# Shaping a minibinder against NTF2-related export protein

The target is NTF2-related export protein, a vertebrate protein involved in exporting RNA from the nucleus. The site lies mostly across its β-strands and nearby loops, where hydrophobic side chains mix with polar and charged ones.

Target sequence: MASVDFKTYVDQACRAAEEFVNVYYTTMDKRRRLLSRLYMGTATLVWNGNAVSGQESLSEFFEMLPSSEFQINVVDCQPVHDEATPSQTTVLVVICGTVKFEGNKQRDFNQNFLLTAQASPSNTVWKIASDCFRFQDWAS

Starting minibinder, 64 residues: GIRTIRIIRRARRPLKKKPGYGYRETEYEIIKDEDGKKYILVNIIIRDKKDKKIKEFTDELPLN

Every structure and binding effect described here is computed, and none is measured. Each mutant is made from the working design, the best-ranked sequence so far, and compared with it. Substitutions are always in the binder.

## A peripheral loop and the second strand

The loop substitution R3→E leaves predicted affinity about the same. Arginine forms a salt bridge with target E83, whereas glutamate finds no stable partner. That bridge appears to add little, and R3 stays.

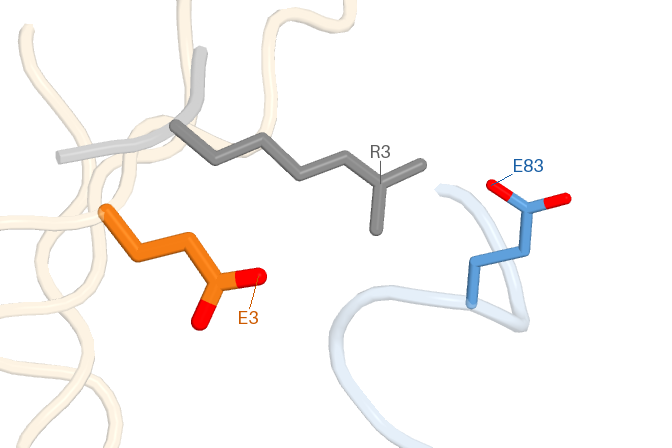
R3→E near target E83, with the old side chain gray, the new one orange and target residues blue. Dashes in these pictures mark polar contacts in a single prediction; only those that persist from model to model count as bonds in the text.

With R24→Q, in the second strand, predicted affinity is far higher. Both side chains rest against target C96 and hydrogen-bond to N110. Elsewhere, binder I40 gains contact with target V80, while I46, D59 and P62 of the binder lose interactions. The contacts do not explain so large a gain, though a shorter, neutral side chain may be easier to accommodate here. This mutant becomes the working design.

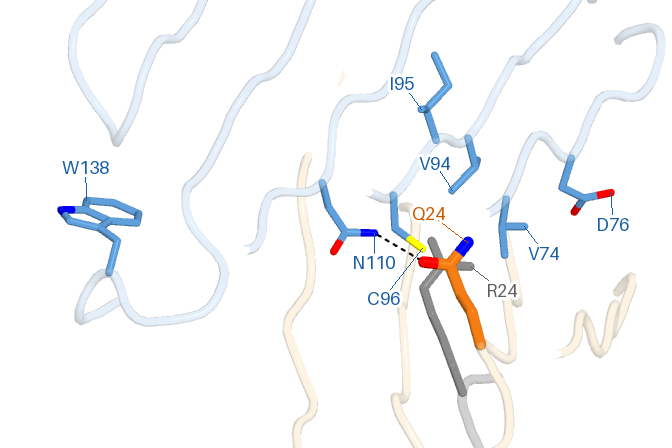
R24→Q among target residues including D76, V94, C96 and N110.

## The fourth strand and positions across the sheet

K55→I, in the fourth strand, is predicted to bind worse. Lysine lies against target Q136 and hydrogen-bonds to it. Isoleucine cannot make that bond and touches target W138 instead, while binder Q24 loses contact with target C96. The hydrophobic contact seems a poor exchange for the polar one, so K55 stays.

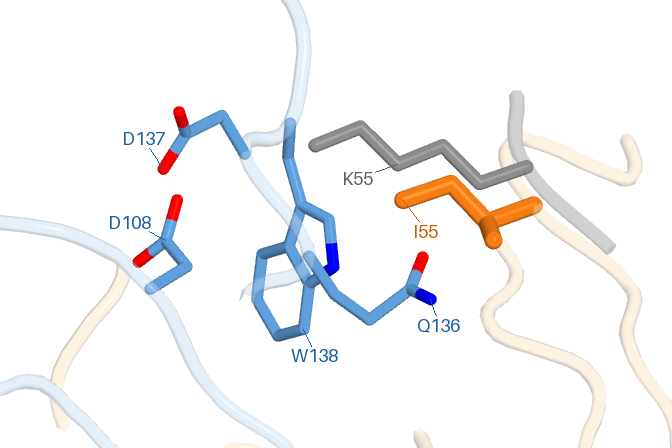
K55→I beside target Q136, D137 and W138.

The double mutant R9→I/F57→Q ranks far worse and is dropped. At loop position 9, isoleucine still touches target Q78 but gives up a salt bridge to D76. In the fourth strand, phenylalanine spans target N110, R134 and Q136, whereas glutamine keeps only N110. Losing the broad aromatic surface is a plausible cause, although the pair does not isolate it.

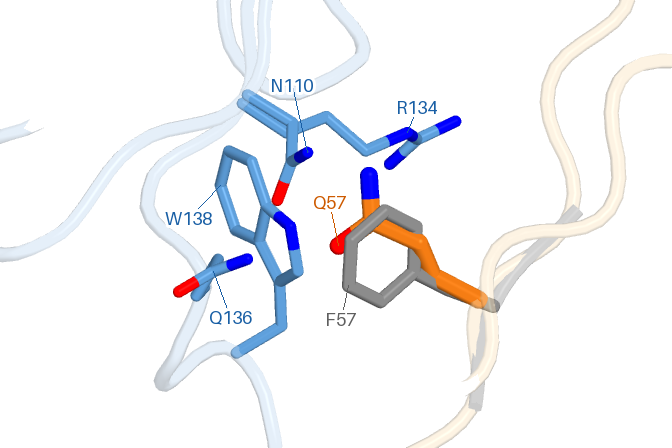
F57→Q with target N110, R134, Q136 and W138.

Predicted affinity is lower for I44→N/K55→R. In the third strand, I44 sits against target V94 and N110, but the polar asparagine only grazes V94. Arginine at 55 trades the contacts with target Q136 for a hydrogen bond to the D137 backbone. Either change could be responsible, and neither is kept.

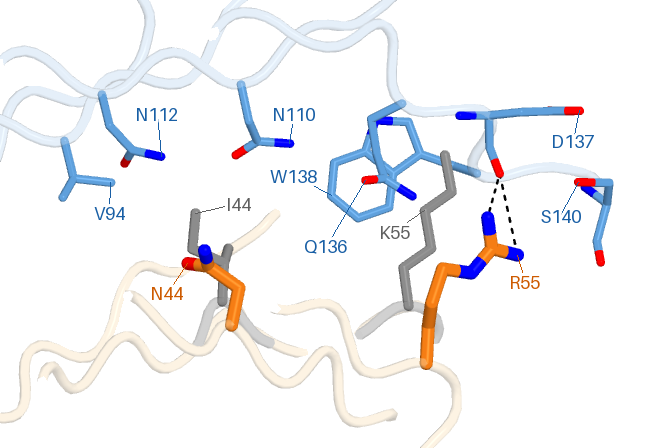
I44→N/K55→R with target residues including V94, N110, Q136 and D137.

## The first and second strands and their neighbours

A11→S, in the first strand, ranks about the same. Alanine hardly reaches target D76, and serine's hydroxyl adds a hydrogen bond to it. Such a bond may merely replace those that both groups make with water. The working design keeps A11.

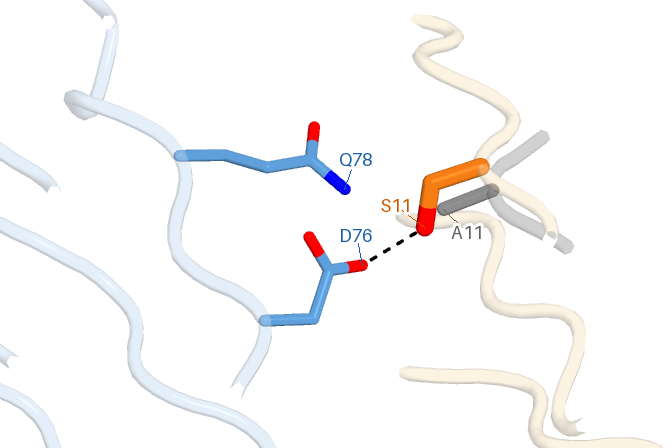
A11→S next to target D76 and Q78.

The mutant I30→L/F57→Q is predicted to bind far worse and is set aside. In the working design, second-strand I30 touches target A84, and F57 covers target N110, R134 and Q136. The mutant cannot be placed reliably on the target, so its contacts are unknown. F57→Q now appears in two poor pairs, which casts suspicion on it without clearing I30→L.

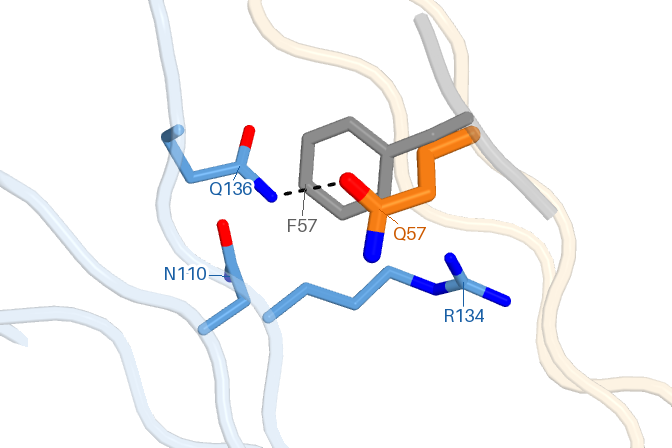
F57→Q shown with target N110, R134 and Q136.

For A11→L/Q24→R, predicted affinity is far lower. Leucine reaches target D76 and Q78, and the restored arginine adds a salt bridge to D76 while still contacting C96 and N110. However, binder I44 loses target V94, and binder F57 loses target N110. The earlier result at position 24 makes arginine the likelier cause, and neither substitution is kept. Added local contacts can come with losses elsewhere.

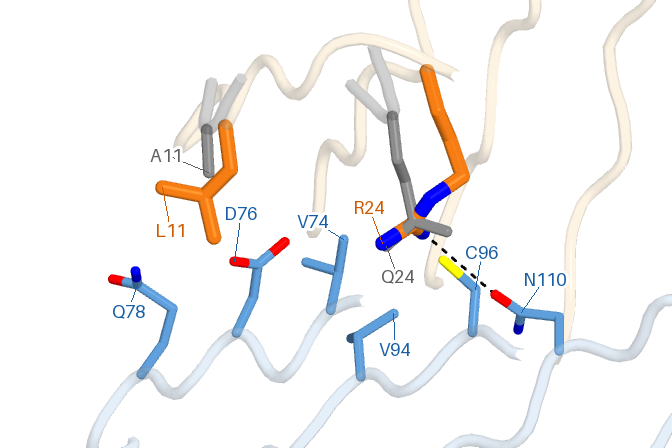
A11→L/Q24→R facing target D76, Q78, C96 and N110.

## The loops flanking the first strand

L15→I is predicted to bind better. Leucine only brushes target V74 and C96, whereas isoleucine settles against N73 and V74. Binder K16 gains a backbone-to-backbone hydrogen bond with target N73, binder K18 also meets N73, and binder Y21 hydrogen-bonds to target D108. Isoleucine branches close to the backbone, which may favor a loop shape that fits this edge of the site. I15 joins Q24 in the working design.

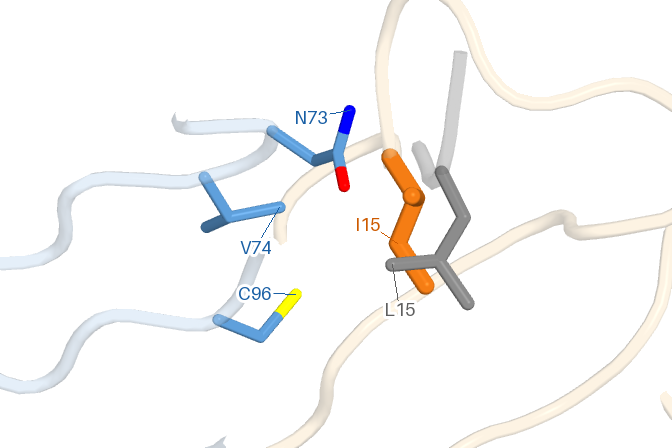
L15→I beside target N73, V74 and C96.

Reversing a charge with R9→E makes little difference to predicted affinity. Arginine leans on target Q78, while glutamate touches and hydrogen-bonds to target H81. One peripheral contact apparently stands in for another, and R9 remains.

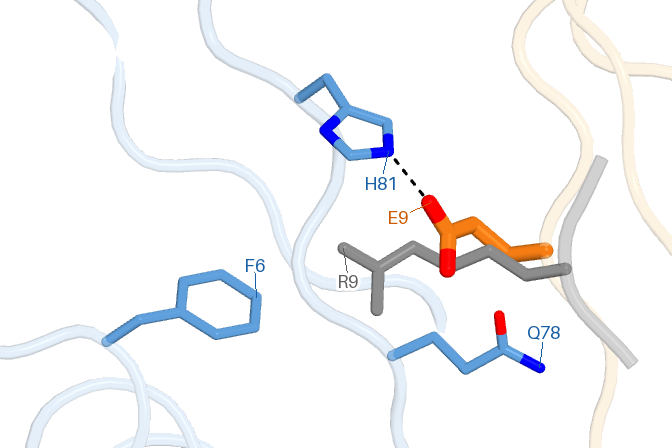
R9→E near target Q78 and H81.

## The middle of the sheet

On its own, I44→N ranks far worse and is rejected. Isoleucine's contact with target V94 dwindles to a light touch, and binder I15, K16 and K18 lose interactions with target N73. Asparagine probably suits the hydrophobic valine poorly, and the disturbance seems to spread to the loop.

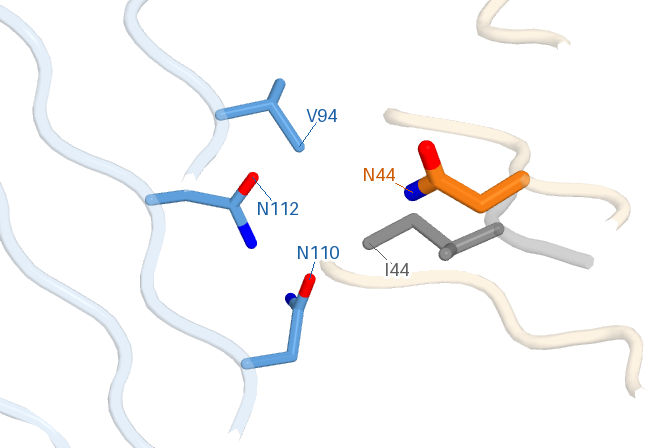
I44→N opposite target V94, N110 and N112.

Combining Q24→R/F57→N gives far lower predicted affinity. Arginine retains contact with target V74 and adds C96 and a D76 salt bridge, but lacks glutamine's hydrogen bond to N110. Asparagine at 57 only skims target R134, Q136 and W138, and binder I15 and K16 again lose interactions with target N73. Both substitutions may contribute, and neither is carried forward.

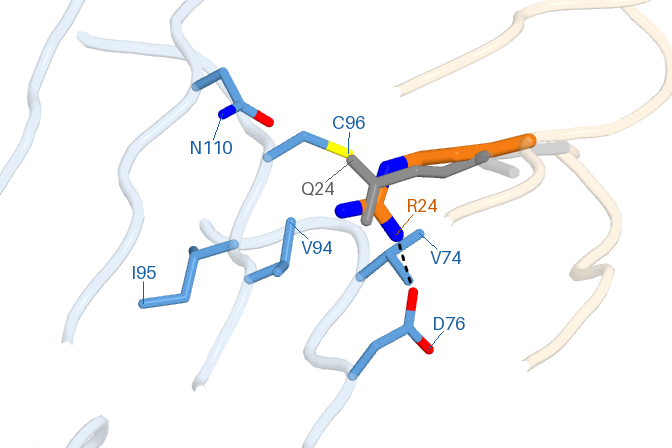
Q24→R with target V74, D76, C96 and N110.

I46→V/F57→L is predicted to bind far worse. Third-strand I46 just reaches target N110 and Q136, and the shorter valine has no lasting contact. Leucine at 57 keeps phenylalanine's partners and adds target W138, but binder Q24 loses its bond to target N110, and binder I15 loses target N73. Touching the same residues may not reproduce the fit of a flat ring, though the valine could also be responsible. Both are discarded.

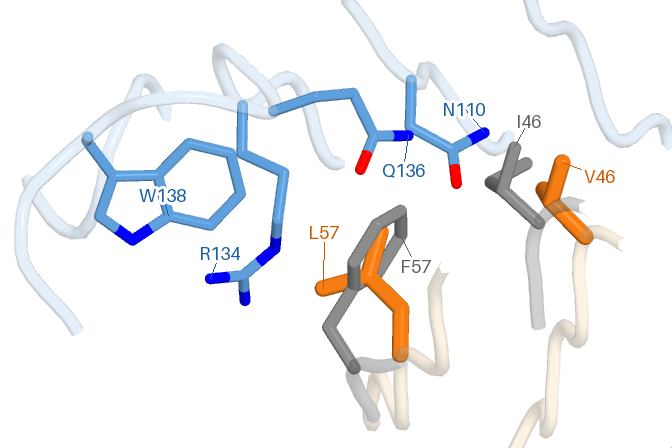
I46→V/F57→L beside target N110, R134, Q136 and W138.

## The rim and the third strand

Predicted affinity holds about level with R9→L. Arginine's contact with target Q78 becomes marginal with leucine, suggesting again that little depends on this side chain. The working design is unchanged.

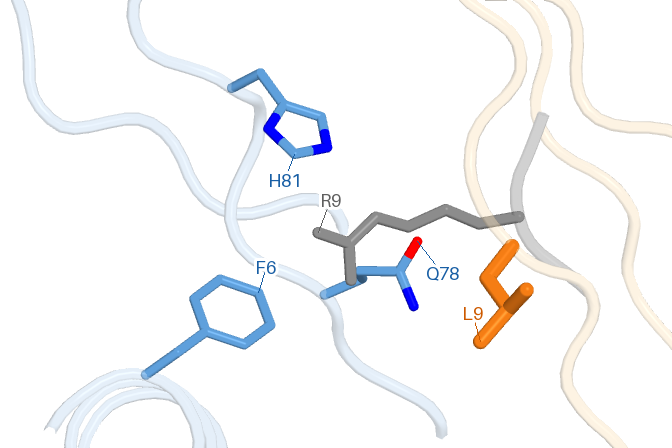
R9→L near target Q78 and H81.

The pair I30→V/I46→L ranks better. Valine preserves the contact with target A84, and leucine rests against target Q136, which isoleucine scarcely reaches. Binder Q24 and Y28 gain hydrogen bonds to the backbones of target V94 and H81, respectively, and binder A11 meets target Q78, though binder Y21 loses its bond to target D108. The sheet may sit more snugly, but neither substitution can be credited alone. Both enter the working design.

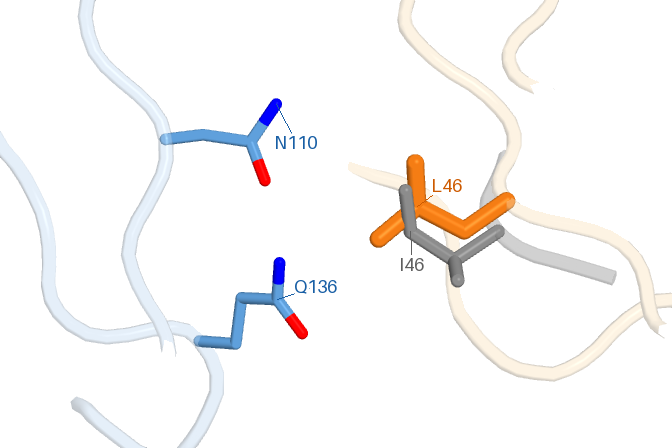
I46→L with target N110 and Q136.

I44→T is predicted to bind about as well as the working design and is not adopted. Threonine touches target V94 and N110 only lightly, while binder T26 gains hydrogen bonds to target D76 and Q78. Since asparagine also loosens the V94 contact, that alone cannot explain their different outcomes. Threonine shares isoleucine's β-branching, which may help preserve the strand.

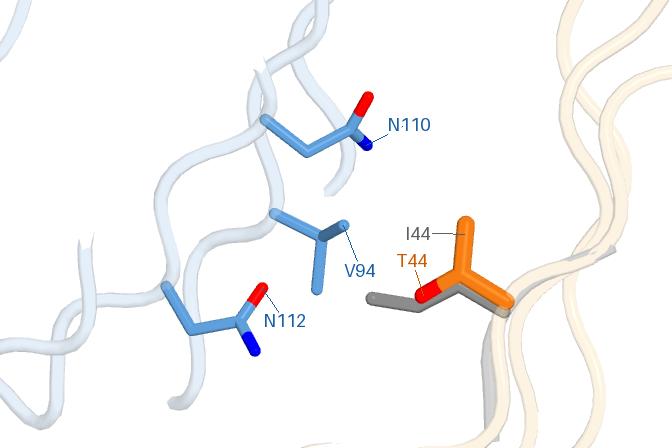
I44→T opposite target V94, N110 and N112.

Repeated in this background, R9→E again ranks about the same. Arginine now barely reaches target Q78, and glutamate's contact and hydrogen bond with target H81 bring no clear benefit. R9 stays.

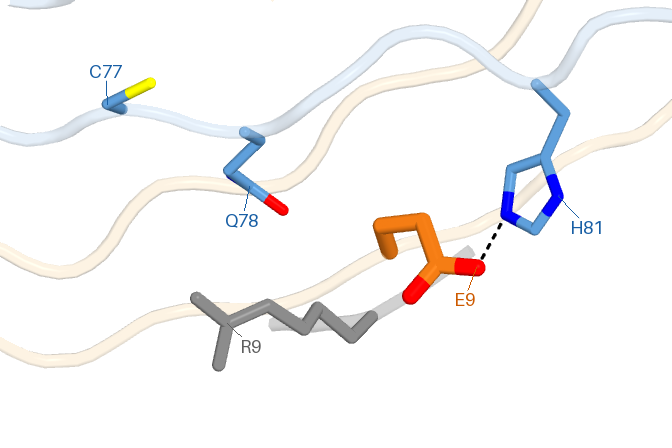
R9→E alongside target C77, Q78 and H81.

## The interface as a whole

The best design carries L15→I/R24→Q/I30→V/I46→L. It is predicted to bind far better than the starting design, and its interface is modelled with confidence.

Final sequence: GIRTIRIIRRARRPIKKKPGYGYQETEYEVIKDEDGKKYILVNIILRDKKDKKIKEFTDELPLN

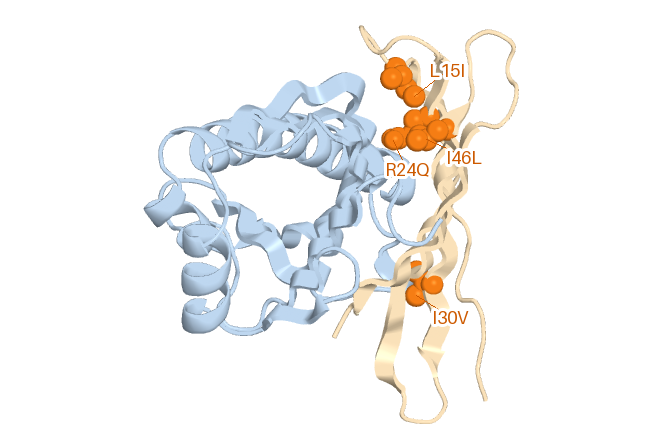
The final complex, with the target pale blue, the binder pale orange and side chains that differ from the start as orange spheres.

The predictions favor a binder sheet that covers target L92, V94 and L114 with largely hydrophobic side chains, including Y28, I40, V42, I44 and L61. Salt bridges from binder R13, K18 and D59 surround them, although of all these positions only 44 is varied here.

The clearest preferences in the binder are neutral glutamine at 24, near target N110, and isoleucine at 15, in the loop beside target N73. Position 44 accepts β-branched isoleucine or threonine, lysine is favored over isoleucine at 55, and V30 with L46 is favored as a pair. Phenylalanine appears important at 57, since every mutant replacing it ranks far worse, although each also carries another substitution.

The predictions argue against arginine at 24, asparagine at 44 and removing the ring at 57. The single substitutions at 3, 9 and 11 leave predicted affinity about the same, even when they add a hydrogen bond.